A minibinder against a DUF4440 protein from Nocardia

The binder covers a mixed surface on its target, a DUF4440 domain-containing protein from Nocardia. Helices contribute leucines and glycines, neighbouring strands carry both nonpolar and charged side chains, and a polar loop offers backbone groups for hydrogen bonding.

Target sequence: MPSDAHTAVHDLHTDLATWLGTAAPDAVFDRFAAAQHPLFTMVTISGETLARDALLTGLRGAGNTRPGLRITISDITDLVRDTGTAVLRFLETHHYEGVSTQRWVTAVLVADAEHRWLWRSVHETPAATR

The binder is a helical protein of 72 residues that meets this surface mainly through its fourth and fifth helices.

Starting sequence: MTYDEFRAMSASEQAAELRRMTPGERDALFAQGGGYSSSQVRKFVEALDRAETEDEAEAIEIVFFAYMEPPR

Predicted structure:
Amino acid sequence: MPSDAHTAVHDLHTDLATWLGTAAPDAVFDRFAAAQHPLFTMVTISGETLARDALLTGLRGAGNTRPGLRITISDITDLVRDTGTAVLRFLETHHYEGVSTQRWVTAVLVADAEHRWLWRSVHETPAATR
Amino acid sequence: MTYDEFRAMSASEQAAELRRMTPGERDALFAQGGGYSSSQVRKFVEALDRAETEDEAEAIEIVFFAYMEPPR
């Protein structure tokens, strides 16, 4: 059975924050990479598009570039849900050196044959904050 | 060169400009953008130096500025 999709959101961002924010072992990056569907695409907060391999190429070089970074996820809403597909919206908050920035994320997750949620697509928009 | 001029360049042009700079010049350039550490700059340059294609350099640039650029 697939793991809980909300847990998948939290787990991925825990791994991302660990990779960017510490001198993490390669296993952390490899786990993040394995969660990306082979056809993964995203739109970044700057409006750029990335496919899976481009995202991973960029992130591989970014280990520990934001020491102490924390990422928290809140306000997860199921927009579409069936047994093999979850379309979610959530708020992603980055905490770094006393400053918080936020982005809204719409994510498409699909279950694989082994009942794991894979990230099929992400669209990020800067959150309106004050 | 100013940070804004640098940011307007393609990833290939950015890589070429950074190769012509000393580490101190790179730090001074990114200091104009604010909020970057020397470690972040060094890792970005190292990643760009390892890029074998223009597409790889572009990926590195896009990810760096999507995740490492200080808040506006």

Nothing here is measured: the structures are predicted, and each effect on binding is a computed judgement of the modelled interface.

Design 1. The replacement M68V shortens a fifth-helix methionine that lies against target A62 and R66. The result is a predicted gain, and this becomes the running best. The valine rests on target T65, while binder Y67 gains a hydrogen bond to target E124 and binder E69 a salt bridge to target R66. A shorter side chain may let this end of the helix settle against the loop.

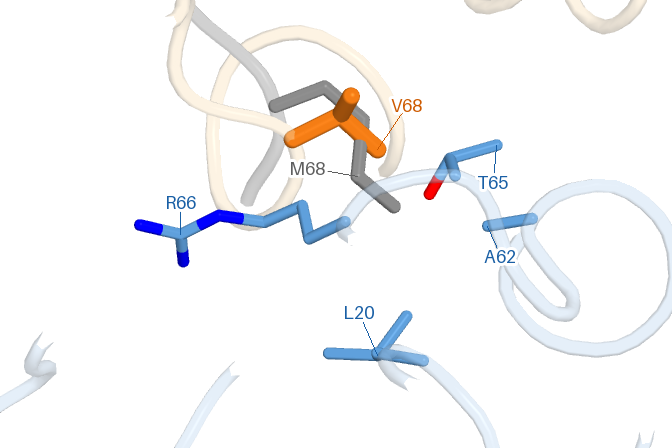
M68V near target A62, T65 and R66, with the old side chain gray, the new one orange and target residues blue. Only one of the repeated predictions is pictured each time, with dashes for its possible hydrogen bonds; only those that persist from model to model count as bonds in the text.

Design 2. E56D and A66Q both alter the fifth helix, where E56 touches target T57, and A66 sits on target T44 with a backbone hydrogen bond to R103. The pair ranks better and is carried forward. D56 still touches T57, while Q66 keeps the alanine's contacts and adds hydrogen bonds to target E124 and the I45 backbone. An amide reaching these polar groups is the likelier benefit, though the two replacements are not separated.

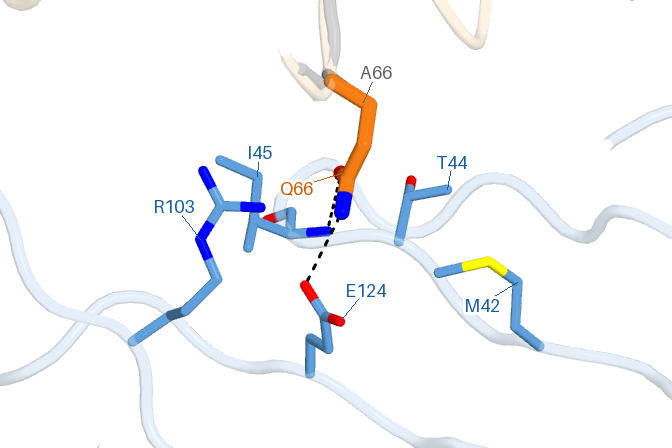
A66Q with target T44, I45, R103 and E124.

Design 3. S39D changes a fourth-helix serine with no lasting target contact, and V68N changes the valine on target T65. Together they are predicted to be beneficial, and both join the running best. D39 only grazes target N64, whereas N68 hydrogen-bonds to target T65 and leans on R66. Binder Y67 also gains contact with target H94. A small amide plausibly suits this polar loop, although D39 may contribute.

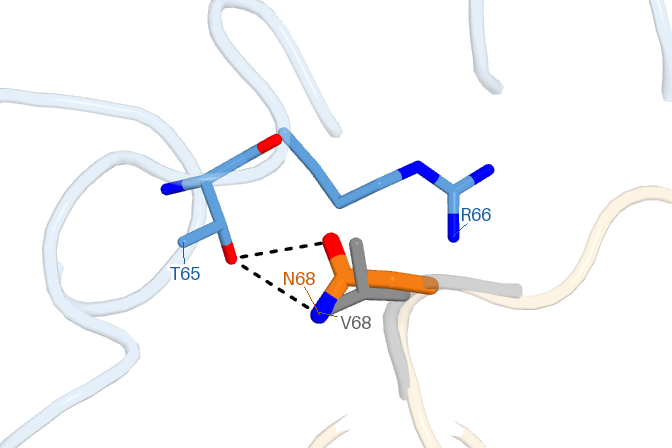
V68N beside target T65 and R66.

Design 4. L29V alters a third-helix residue off the interface, and Q40E a fourth-helix glutamine that lies on target T65 and hydrogen-bonds to its backbone. The predicted loss is large. V29 stays out of contact, E40 trades T65 for a salt bridge with target R66, and binder P71 leaves target T101. Glutamate cannot donate a hydrogen bond as glutamine does, which may matter, but L29V could also disturb the fold.

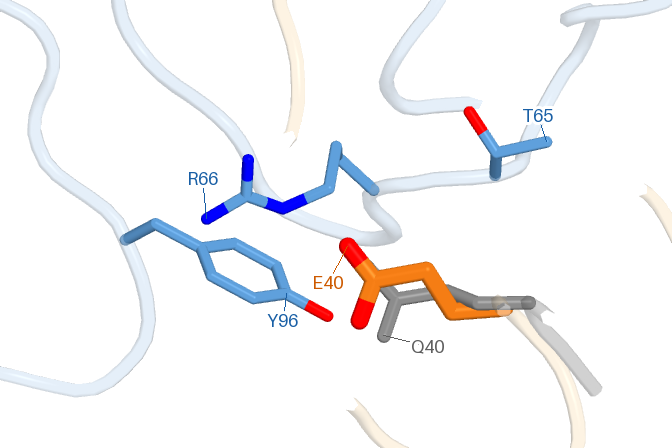
Q40E with target T65, R66 and Y96.

Design 5. V63A trims a fifth-helix valine nestled against target L55, G58 and L59. It is predicted to be harmful. Alanine reaches only G58, and binder Y67 loses target L16 and H94. The valine's branches probably fill the space beside the target glycine and help seat the tyrosine one turn along.

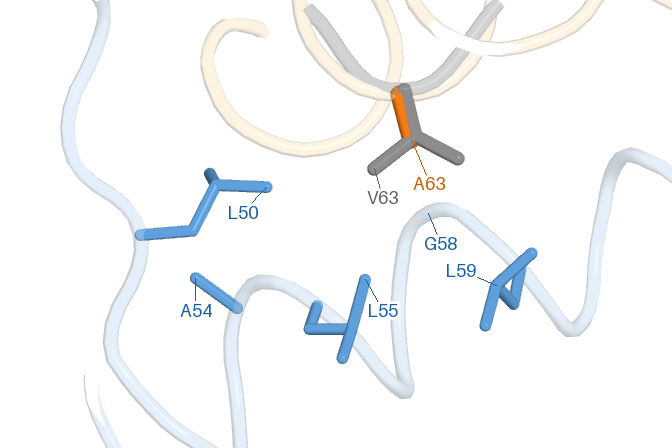
V63A facing target L55, G58 and L59.

Design 6. K43R replaces a fourth-helix lysine that lies along target T65 and hydrogen-bonds to the G63 and N64 backbone, while D56E restores glutamate beside target T57. The combination is predicted to be neutral and is not kept. R43 contacts target N64 and T65 without those bonds, and E56 still meets T57. Unless their effects cancel, both positions appear to tolerate these similar residues.

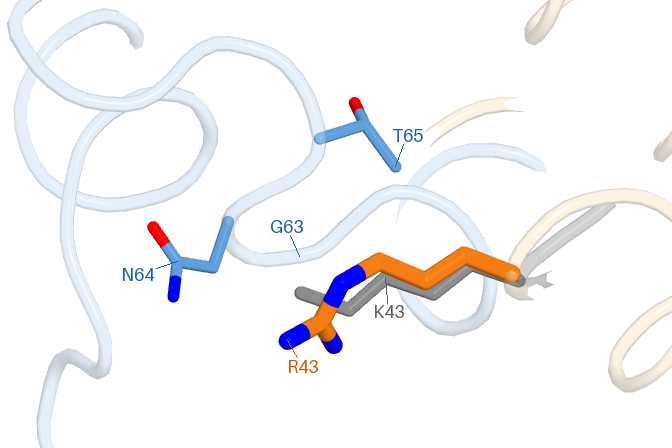
K43R alongside target G63, N64 and T65.

Design 7. I62K puts a charge where a fifth-helix isoleucine covers target E48 and L50, and Q66S shortens the glutamine bonded to target I45, R103 and E124. This ranks far worse than the running best. K62 keeps its neighbours, adding a salt bridge to target E48 and a hydrogen bond to the T49 backbone, but S66 retains only target T44. The new bonds seem unable to repay those lost, and lysine may itself be a poor partner for L50.

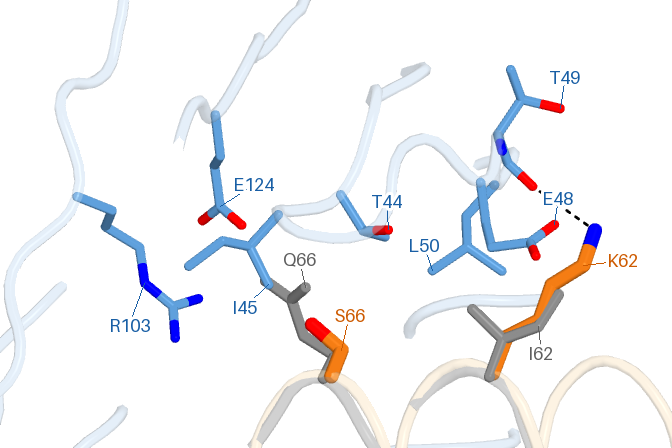
Q66S and I62K with target T44, E48, L50 and E124.

Design 8. A47G removes a fourth-helix methyl group that just brushes target G61. The replacement is predicted to be harmless, and the running best keeps its alanine. Glycine makes no persistent contact, suggesting that this position adds little to the interface.

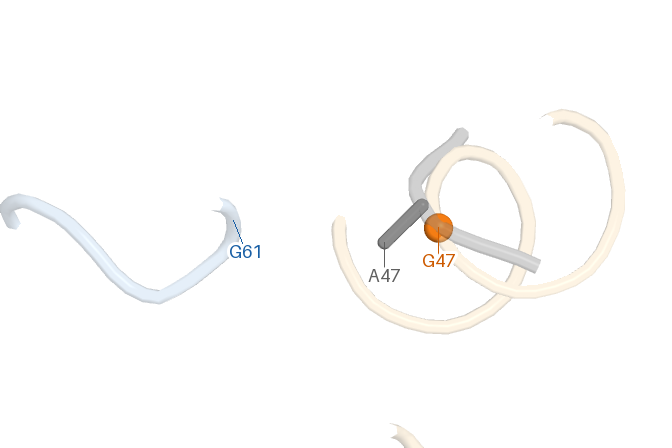
A47G near target G61.

Design 9. I60L moves the branch point of a fifth-helix side chain in light contact with target T57 and G58. A large predicted loss follows. Leucine settles on G58, and binder P71 picks up target V99. These contacts do not explain the loss.

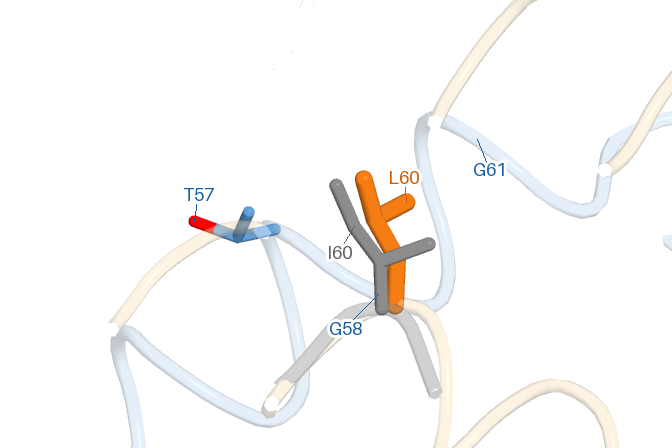
I60L opposite target T57, G58 and G61.

Design 10. Q66A and N68M restore two starting residues, replacing the amide bonded to target I45 and E124 and the one bonded to target T65. The pair is predicted to be strongly deleterious. A66 holds target T44 and R103, and M68 lies on target T65 and R66, but the side-chain hydrogen bonds vanish and binder Y67 loses target H94. Losing polar anchors on both sides of the tyrosine is a likely cause.

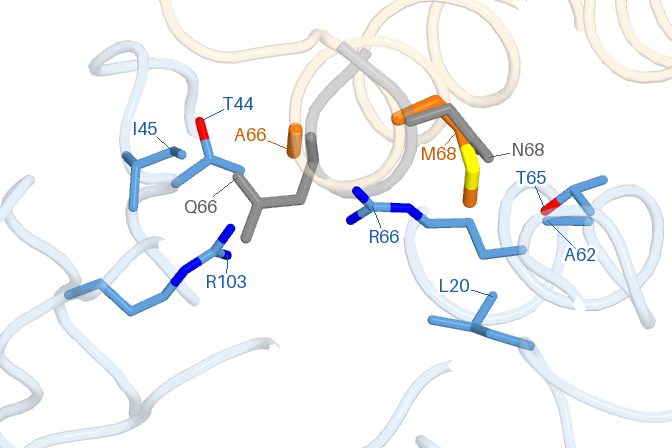
Q66A and N68M with target T44, I45, T65, R66 and R103.

Design 11. K43R changes the lysine bonded to the target's loop backbone, and N68T the asparagine that engages target T65 and R66. The design ranks far worse. R43 bonds to the backbone of target N64 but not G63, T68 touches only target R66, and binder A47 meets target G61. Since arginine is tolerated in design 6, suspicion falls on the lost bond between binder position 68 and T65.

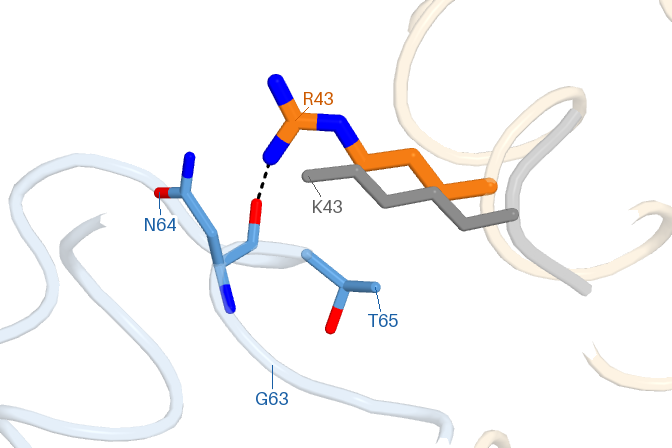
K43R against target G63, N64 and T65.

Design 12. A59M enlarges a fifth-helix alanine facing target A54, and I62L reshapes the side chain over target E48 and L50. The prediction is a large loss. Both new residues keep the same partners, so the contacts offer no explanation. A tight steric fit at either site is one possibility.

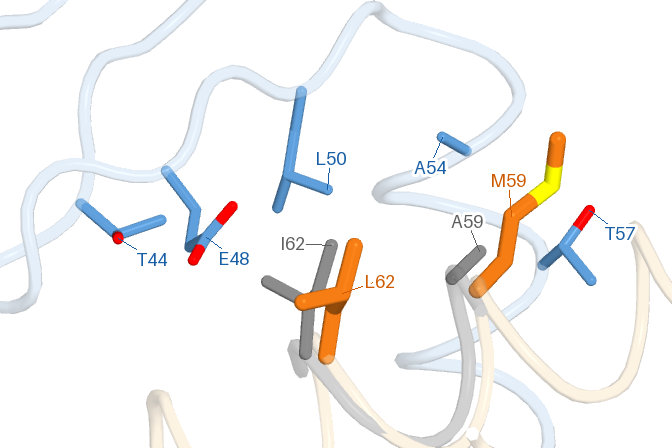
I62L and A59M with target E48, L50 and A54.

Design 13. I60D places an acid where isoleucine skims target T57 and G58. Alongside it, Y67L replaces the tyrosine lodged among target L16, L20, L59 and H94, whose backbone bonds to target R66. The two are predicted to be very harmful. The binder cannot be placed reliably, so there are no new contacts to interpret. Leucine may underfill the tyrosine's pocket, but position 60 is also sensitive on its own.

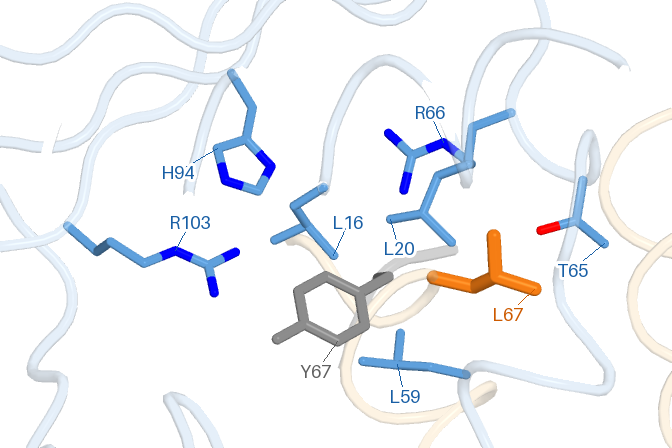
Y67L with target L16, L20, L59 and H94.

Design 14. Q66M replaces the glutamine bonded to target I45, R103 and E124, and Y67P the tyrosine in the target's leucine-lined pocket. This ranks far worse, and the binder's placement is again uncertain. Proline removes the aromatic ring and probably distorts the helix, while methionine lacks the amide's hydrogen-bonding groups. Either could be responsible.

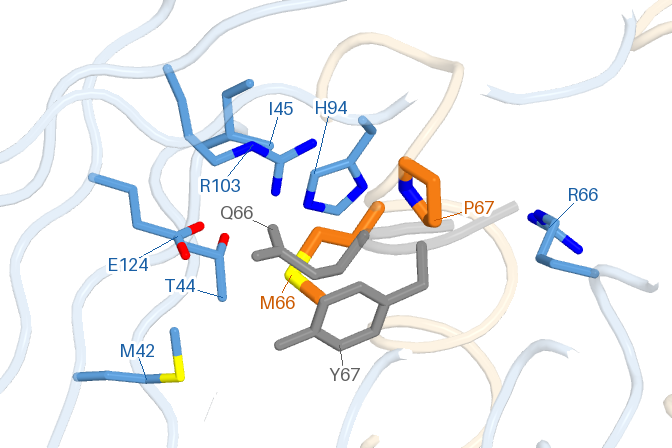
Y67P and Q66M with target T44, I45, H94, R103 and E124.

Design 15. Q40E and Q66A change two glutamines, the first bonded to the target T65 backbone and the second to target I45 and E124. They bring a large predicted loss. E40 again pairs with target R66, A66 keeps only target T44 and R103, and binder P71 gains target V99. The salt bridge apparently cannot make up for the missing amides.

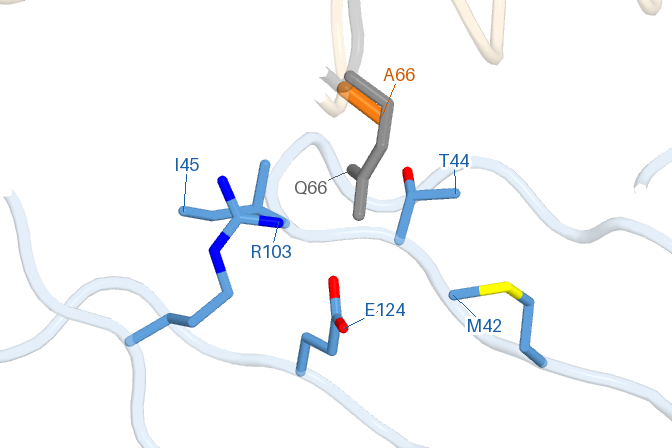
Q66A beside target T44, I45, R103 and E124.

Design 16. D56T alters the aspartate on target T57, and I60Q the isoleucine at the edge of target T57 and G58. The combination is predicted to be strongly deleterious. Local contacts hardly change, yet binder K43 loses its contact with target T65 and binder N68 its hydrogen bond there. A small shift of the whole binder might account for these distant effects.

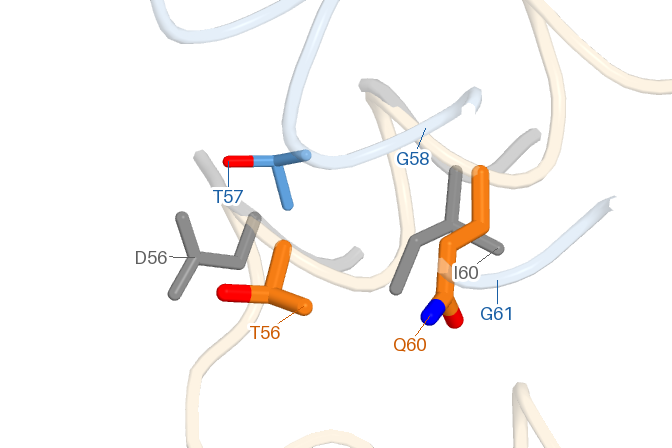
I60Q and D56T near target T57, G58 and G61.

Design 17. A59N puts an amide where alanine meets target A54, and Q66A removes the amide reaching target I45 and E124. The result ranks far worse. N59 stays on A54 and binder A47 gains target G61, but A66 cannot make the glutamine's side-chain bonds. That deficit recurs in every Q66A design and probably contributes, as may the extra bulk at 59.

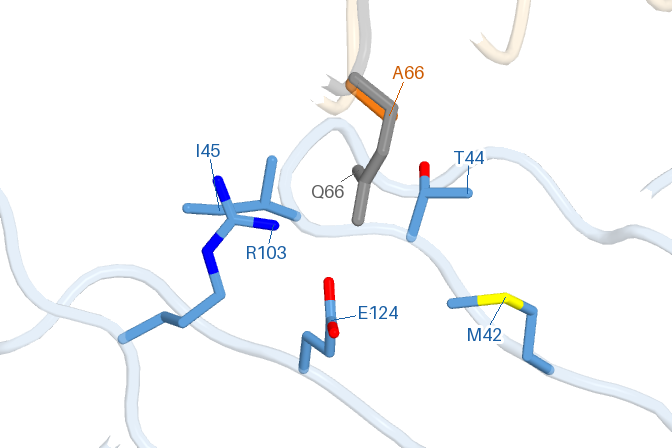
Q66A with target M42, T44, I45, R103 and E124.

Design 18. Q66Y puts an aromatic ring in place of the glutamine that rests on target T44 and bonds to I45, R103 and E124. It is predicted to be deleterious. Tyrosine lies against T44 and I45 and hydrogen-bonds to R103 and E124, but misses the I45 backbone. That bond, or glutamine's slimmer shape, seems to matter more than added contact surface.

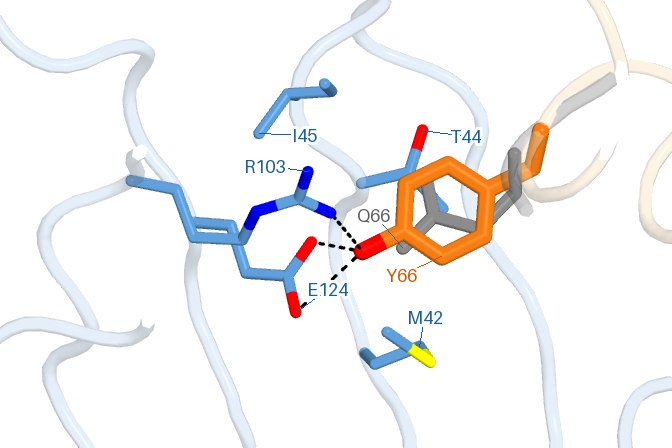
Q66Y among target T44, I45, R103 and E124.

The best overall is design 3, which ranks far better than the start and has a confidently predicted interface. Relative to the start, it carries S39D, E56D, A66Q and M68N.

Final sequence: MTYDEFRAMSASEQAAELRRMTPGERDALFAQGGGYSSDQVRKFVEALDRAETEDDAEAIEIVFFQYNEPPR

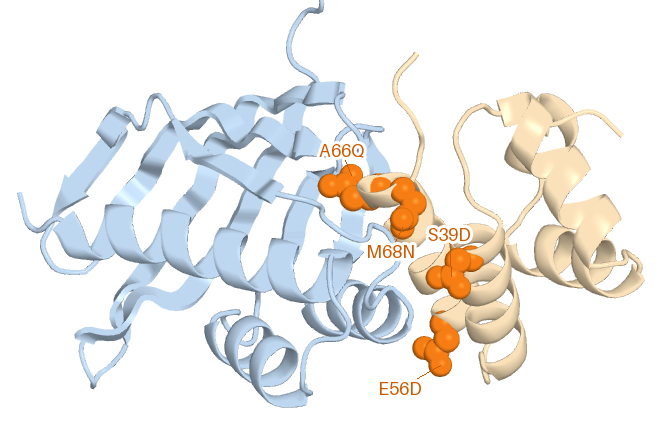
The whole final complex, with the target pale blue, the binder pale orange and side chains that differ from the start as orange spheres.

Against this target, the predictions favor a nonpolar centre flanked by neutral hydrogen-bonding side chains. At the centre, binder V63 fits against target L55, G58 and L59, and binder Y67 occupies the pocket of target L16, L20, L59 and H94, although the tyrosine is never changed alone. On the strand side, glutamine is preferred at binder position 66, where it reaches both target E124 and the I45 backbone. On the loop side, binder N68 and Q40 hydrogen-bond to target T65, supported by a long basic residue at binder position 43.

The predictions also favor keeping binder A59, I60 and I62, with the clearest evidence for I60, where even leucine is costly. Binder position 47 accepts glycine, and 56 appears to accept either acid. The changes to avoid are shrinking V63, removing the ring at 67, and exchanging the amides at 40, 66 and 68, even in designs that gain a salt bridge elsewhere.